A lone tryptophan sits among the arginines of the site considered here, a largely positive patch on a putative pre-16S rRNA nuclease from Gammaproteobacteria. The binder is a helical miniprotein of 69 residues. All structures and outcomes are computed rather than measured, with each edit's effect inferred from how a prediction rates the interface.

Target sequence: MTSTIRAMAFDFGTKRIGIAFGQSLTQTSEPIPEITARDGIPDWQEIEKLLNEWQPDVLVTGLPLNMDGTSNAMCQRARKFARRLHGRFGLPSHVWDERLSSEAAKEEQPAHNYKQSAVDSLAACYILTSWFYNDMPNDPA

Starting binder: MTAEELAAEVFNLFMIAPDNPATMRSLVRLQRDLARETGDPEIIEKYNLAREDFITEYGDKDGEFKEIQ

Computed backbone of the complex, before any changes:
Amino acid sequence: MTSTIRAMAFDFGTKRIGIAFGQSLTQTSEPIPEITARDGIPDWQEIEKLLNEWQPDVLVTGLPLNMDGTSNAMCQRARKFARRLHGRFGLPSHVWDERLSSEAAKEEQPAHNYKQSAVDSLAACYILTSWFYNDMPNDPA
Amino acid sequence: MTAEELAAEVFNLFMIAPDNPATMRSLVRLQRDLARETGDPEIIEKYNLAREDFITEYGDKDGEFKEIQ
């Protein structure tokens, strides 16, 4: 019997943070309304409320690497965001290369199937589904 | 380097540096000094954001960091 992992994924940005929740059993994810950020600083109480509501076992933050795989300033901010998630809430917190988004995940959750309000978190869904498809690696922040 | 460019770089360092309280405090102080020297609303906003975030994480020792209107 395979244990189920509940995961929450974040699409970090300086003005908005996209959010998704999913389970390893189905390898699917659903968008959660994005939260605002002020120059990359979120309302940490809003994040705490989401964690209490959805009860994930693990957190995953996307890394917006350059096309050639090199890091950039936004990646450094995303890594610190992932570390702060762990420091504040005590949950395992990993990063995931956004370039590895699954084409299958995008075909299962195409943007035209969603209201515009949910589309803003679809990138977080693709991060999470791709992470599930690759056996949930524990890449450190 | 302009004051705006320096303030942006200091804020970026605040957002990426390891969570060392002395380092983070020094960056907030520098952001404050830039806000006071320039009076620039965007630089003031970056200071107030960094201040709030710092206090939330490390506390408000002796009320060192006042909000700037």
């Amino acid at each position: 019997m395979t244990s189920t992992i509940r995961a929450m994924a974040f699409d970090f940005g300086t003005k908005r943070i996209g959010i998704a929740f999913g389970q390893s059993l189905t390898q699917t994810s659903e968008p959660i309304p994005e939260i605002t950020a002020r120059d990359g600083i979120p309302d940490w109480q809003e994040i705490e409320k989401l964690l209490n509501e959805w009860q994930p076992d693990v957190l995953v933050t996307g890394l917006p690497l350059n096309m050639d795989g090199t890091s950039n300033a936004m990646c450094q901010r995303a890594r610190k965001f992932a570390r702060r998630l762990h420091g504040r809430f005590g949950l395992p917190s990993h990063v995931w290369d956004e370039r590895l988004s699954s084409e299958a995940a995008k075909e299962e959750q195409p943007a035209h199937n969603y209201k515009q309000s949910a589309v803003d978190s679809l990138a977080a869904c693709y991060i999470l589904t791709s992470w599930f498809y690759n056996d949930m690696p524990n890449d450190p922040a | 380097m302009t004051a705006e460019e320096l303030a942006a770089e200091v804020f970026n360092l605040f957002m990426i540096a390891p969570d060392n309280p002395a380092t983070m405090r020094s960056l907030v102080r520098l952001q404050r000094d830039l806000a006071r020297e320039t009076g620039d609303p965007e630089i003031i906003e970056k200071y107030n954001l960094a201040r709030e975030d710092f206090i939330t994480e490390y506390g408000d020792k002796d009320g060192e960091f006042k909000e700037i209107q």

From the binder's first helix, Phe11, Met15 and Ile16 rest against the target's Asp39 to Ile41 loop and its helical residues Gln76 and Arg77. The binder's third helix supplies mostly charged partners. Each round edits the reference, meaning the best design so far.

What does Asp53Tyr do in the binder's third helix? It is predicted to be deleterious. The aspartate lies against target Ile41 and forms a salt bridge with target Arg84, whereas the tyrosine variant cannot be placed with confidence. Losing a negative charge beside an arginine is a plausible cause.

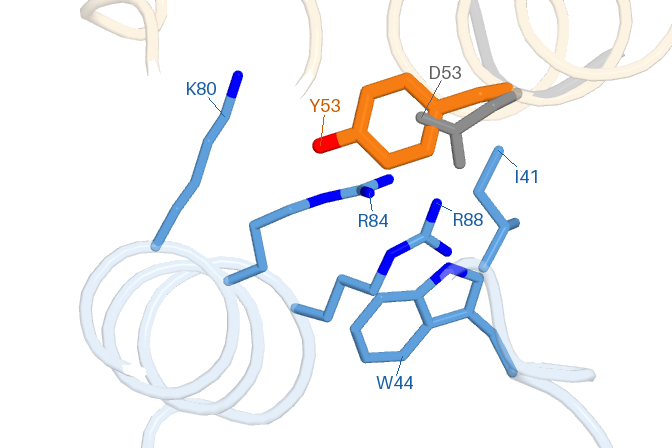
Asp53Tyr laid onto the reference pose, with the old side chain gray, the new one orange, and target residues including Ile41 and Arg84 blue. Each close-up shows one of several predicted models, with close polar atoms joined by dashes; the text counts only contacts that most of the models share.

How does Ile16Asn fare in the first helix? The predicted effect is deleterious. Isoleucine nestles against target Gln76 and Arg77, and with asparagine no reliable arrangement emerges. Glutamine and arginine have hydrocarbon stems beneath their polar tips, which may prefer a nonpolar neighbour.

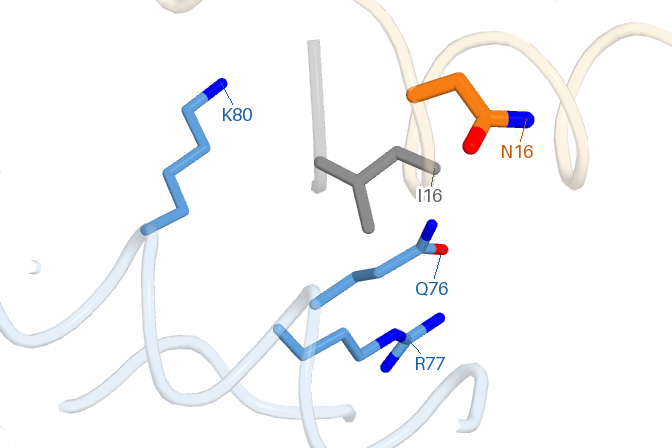
Ile16Asn overlaid on the reference pose beside target Gln76, Arg77 and Lys80.

What about Lys46Ile in the third helix? This edit is predicted to be deleterious. Lysine pairs with Asp39, the target site's only acidic residue. Isoleucine has no charge to offer it, which may be why the binder's placement becomes uncertain.

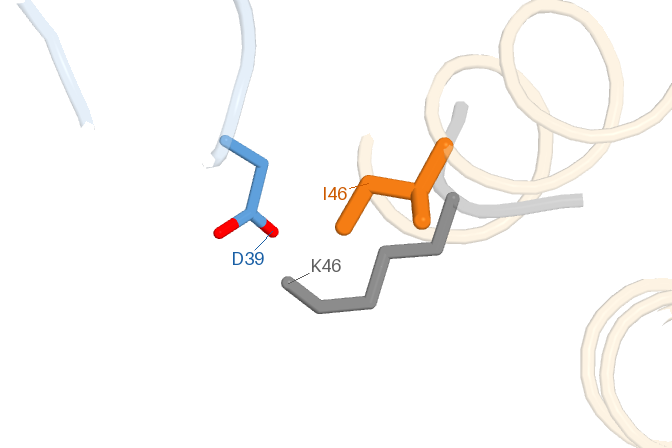
Lys46Ile overlaid on the reference pose beside target Asp39.

Does Phe14Tyr, in the first helix, make a difference? It is predicted to be neutral and is not carried forward. Both residues hydrogen-bond to target Lys80 through the backbone, so the hydroxyl added to the ring presumably has little bearing on that contact.

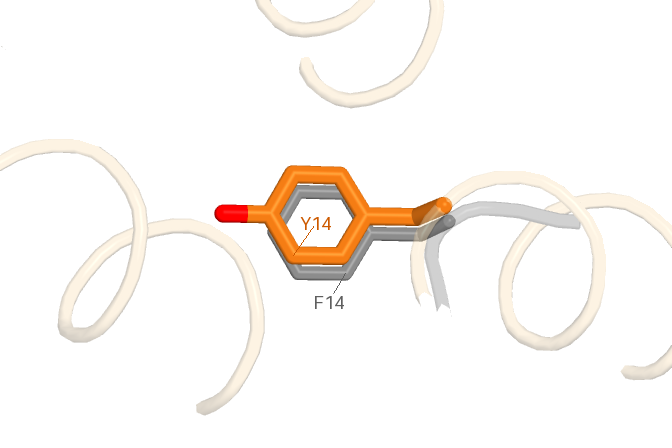
Phe14Tyr, with no target residue close enough to be drawn.

What follows from Lys46Asn? A deleterious effect is predicted. Where lysine bridges to target Asp39, asparagine leaves the complex without a dependable model. Since polar and nonpolar replacements both fall short, the position seems to need lysine's positive charge, its reach, or both.

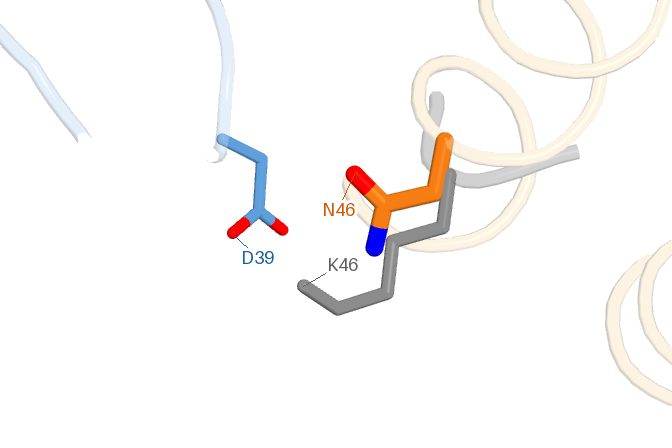
Lys46Asn superimposed on the reference pose near target Asp39.

How does the binder respond to Asp53Met? The edit is predicted to be deleterious, and no convincing docking is found. Flexible methionine could in principle lie against target Ile41, but it cannot reproduce the aspartate's salt bridge to target Arg84. That suggests tyrosine's rigid ring is not the whole trouble at this position.

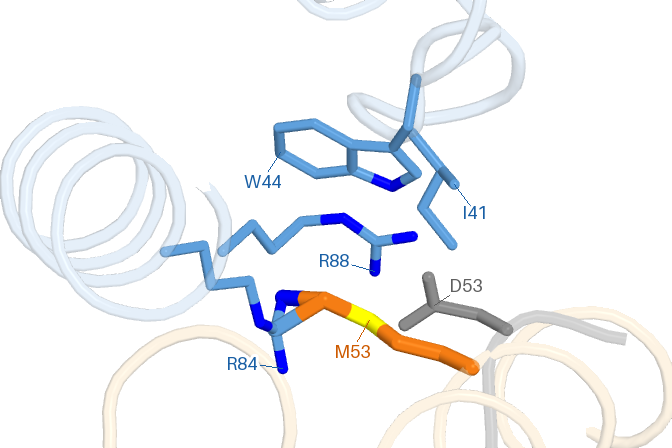
Asp53Met with target Ile41, Trp44, Arg84 and Arg88.

What happens with Phe11Ile in the first helix? It comes out as deleterious in the prediction. Phenylalanine covers target Asp39 and Ile41, while the isoleucine variant has no well-defined seat. Both side chains are hydrophobic, so the ring's breadth or flat shape may be what suits this loop.

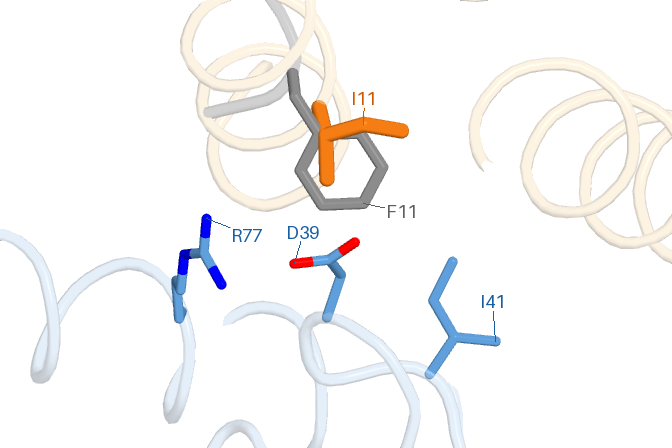
Phe11Ile with target Asp39, Ile41 and Arg77.

Where does Ile16Trp lead? It is predicted to be deleterious. Isoleucine's fit against target Gln76 and Arg77 gives way to an uncertain complex. Taken with the asparagine result, this hints that the spot favors a side chain both nonpolar and modest in size.

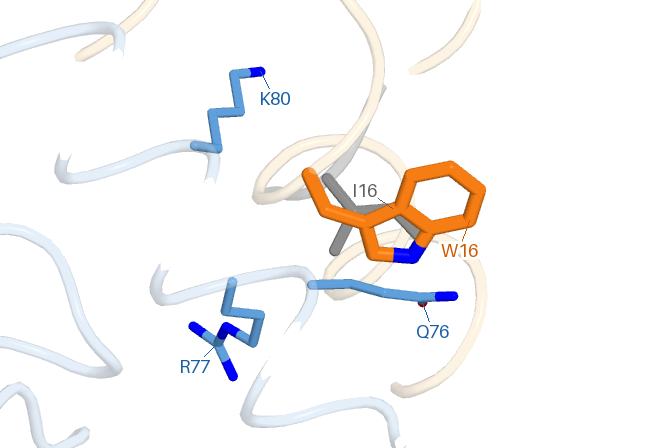
Ile16Trp with target Gln76, Arg77 and Lys80.

And Met15Trp, one residue earlier? The prediction is again deleterious. Methionine touches target Gly40 and Ile41 in the loop as well as Arg77 on the helix, and the variant cannot be positioned reliably. A slender, flexible chain probably fits between these surfaces more easily than a rigid double ring.

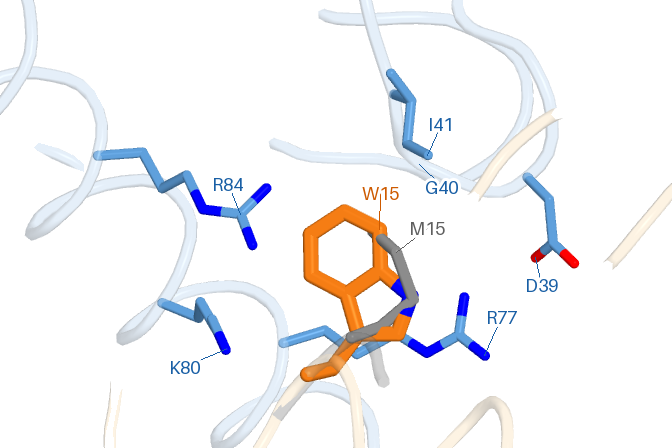
Met15Trp among target residues including Gly40, Ile41 and Arg77.

What comes of Glu57Trp in the third helix? It is predicted to be beneficial, and this design replaces the start as the reference. Glutamate forms salt bridges with target Arg84 and Arg88. Tryptophan instead lies against both arginines and also reaches Trp44, the site's tryptophan. Its broad ring suits aromatic neighbours and the flat, charged ends of arginines, which may more than repay the lost bridges. Elsewhere, binder Ile16 gains a backbone hydrogen bond to target Arg83, and binder Asp19 a salt bridge to target Arg84.

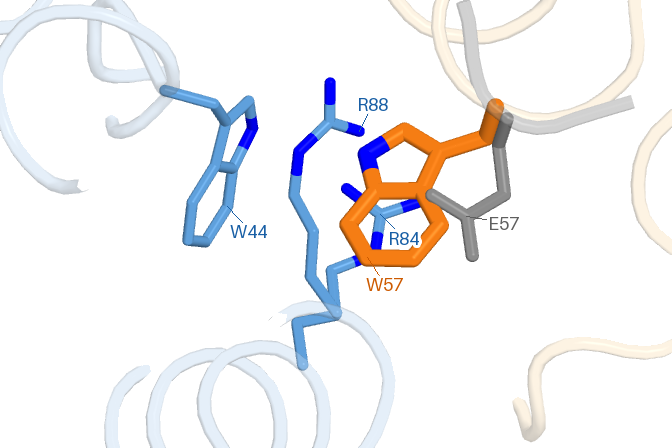
Glu57Trp with target Trp44, Arg84 and Arg88.

What does Asp53Trp do, one helical turn away? It is predicted to be strongly deleterious. In the new reference, the aspartate still meets target Ile41 and Arg84, but with tryptophan there is no trustworthy placement. Exchanging an acid for a ring can evidently have opposite effects at two positions facing the same arginine.

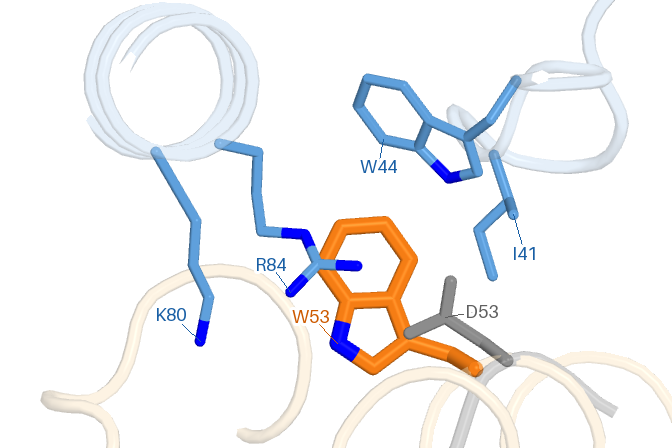
Asp53Trp with target Ile41, Trp44, Lys80 and Arg84.

How does Asp53Leu compare with the reference? Its predicted effect is also strongly deleterious, and the docking is left in doubt. Leucine is branched like aspartate and might suit target Ile41, yet it cannot pair with target Arg84. Every replacement tried here removes the charge and adds bulk, so either or both could be responsible.

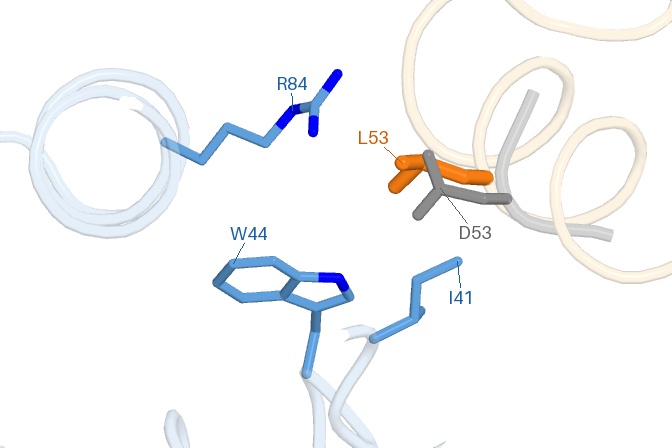
Asp53Leu with target Ile41, Trp44 and Arg84.

What is the joint effect of Phe11Gln + Met24Ala + Trp57Asp, one edit in each helix? The set is predicted to be strongly deleterious. In the reference, binder Phe11 leans on target Asp39 and Arg77, Met24 only grazes target Lys80, and Trp57 lies against target Trp44, Arg84 and Arg88. The variant yields no credible complex. Removing the aromatic rings is a likely cause, but the blame cannot be assigned to any one edit.

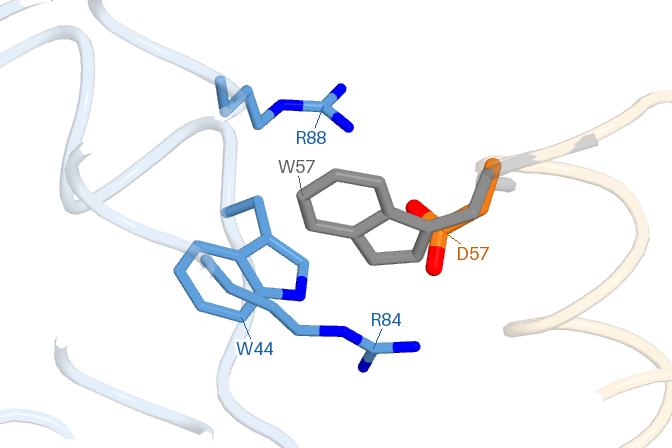
Trp57Asp superimposed on the reference pose near target Trp44, Arg84 and Arg88.

How does Ile16Trp behave now that the binder carries Trp57? A strongly deleterious effect is predicted. Isoleucine here touches target Gln76 and Arg77 while its backbone bonds to target Arg83, and the variant again lacks a clear placement. Failure in both backgrounds points to a local problem, probably size.

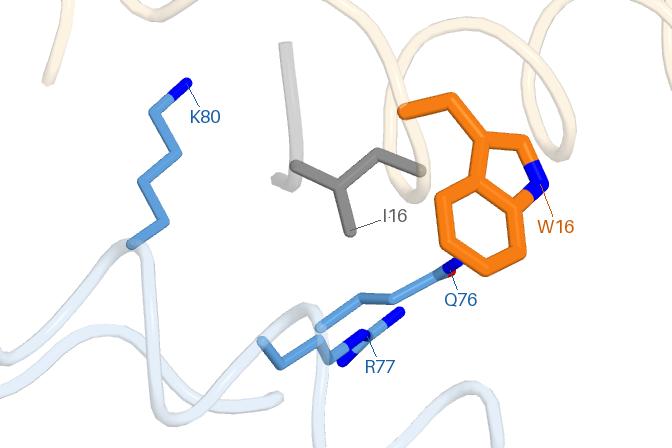
Ile16Trp beside target Gln76, Arg77 and Lys80.

What about Thr56Asn in the third helix? It is predicted to be strongly beneficial and joins Glu57Trp in the reference. Threonine just brushes target Arg88, and asparagine makes similarly faint contact with target Trp44 and Arg88. Meanwhile, the backbone bond from binder Ile16 to target Arg83 disappears. These contacts do not explain so large a gain.

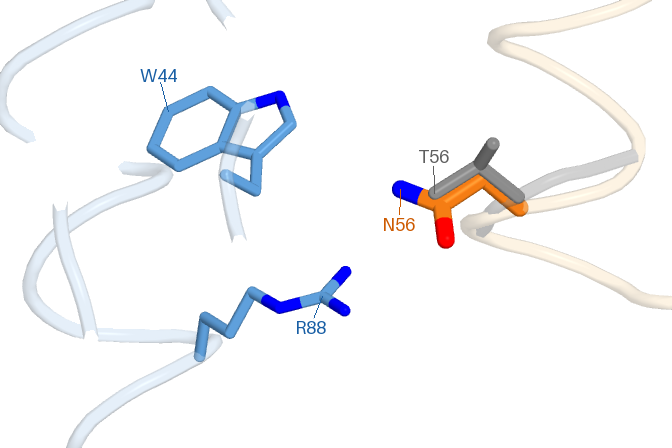
Thr56Asn with target Trp44 and Arg88.

How do Ile16Val + Thr23Glu + Ile43Val fare together? The combination is predicted to be beneficial and is kept. Valine, a little smaller than isoleucine but likewise branched and nonpolar, preserves the packing against target Gln76 and Arg77. Binder positions 23 and 43, in the second and third helices, have no consistent contact with the target before or after. The contacts leave the gain unexplained, and no single edit can take the credit.

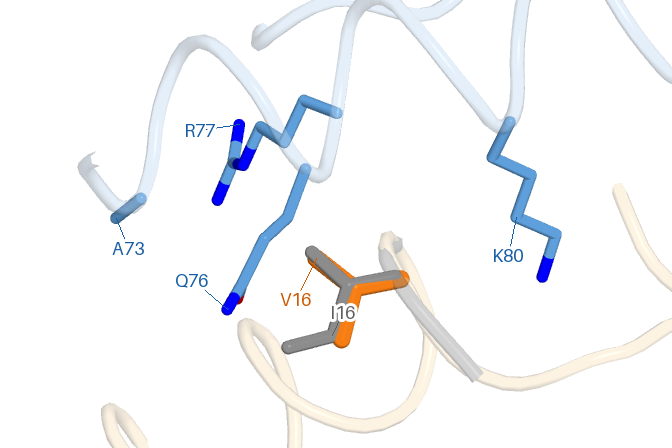
Ile16Val with target Ala73, Gln76, Arg77 and Lys80.

The best design overall therefore carries Ile16Val + Thr23Glu + Ile43Val + Thr56Asn + Glu57Trp. It is predicted to be far better than the start, and its interface is modelled with confidence. In that model, the backbone of binder Asn56 hydrogen-bonds to target Arg88, and binder Asn12 hydrogen-bonds to target Arg77.

Final binder: MTAEELAAEVFNLFMVAPDNPAEMRSLVRLQRDLARETGDPEVIEKYNLAREDFINWYGDKDGEFKEIQ

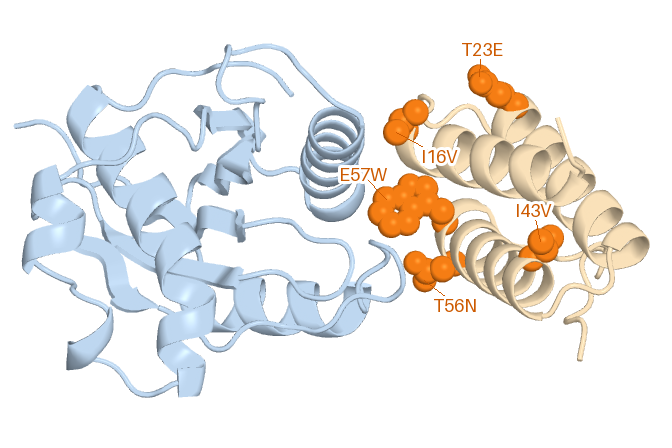
The final complex, with the target pale blue, the binder pale orange, and side chains that differ from the start as orange spheres.

What, then, does this target want from a binder? On the first helix, the predictions favor nonpolar side chains of particular shapes: an aromatic ring at 11 against target Asp39, a flexible methionine at 15 against target Gly40, Ile41 and Arg77, and a compact valine or isoleucine at 16 against target Gln76 and Arg77. Position 14 meets target Lys80 through its backbone and accepts phenylalanine or tyrosine.

On the third helix, they favor lysine at 46 for target Asp39, aspartate at 53 for target Arg84, asparagine at 56, and tryptophan at 57 against target Trp44, Arg84 and Arg88. Binder Asp19 pairs with target Lys80 and Arg84, and binder Leu49 and Glu52 meet target Arg38, although no round tests these positions.

The predictions argue against removing the charge at 46, placing larger uncharged residues at 53, putting isoleucine at 11 or asparagine at 16, and using tryptophan at 15 or 16. Among the salt bridges tested, only those at 57 are worth trading away, where an aromatic ring can meet the target's tryptophan and its neighbouring arginines together.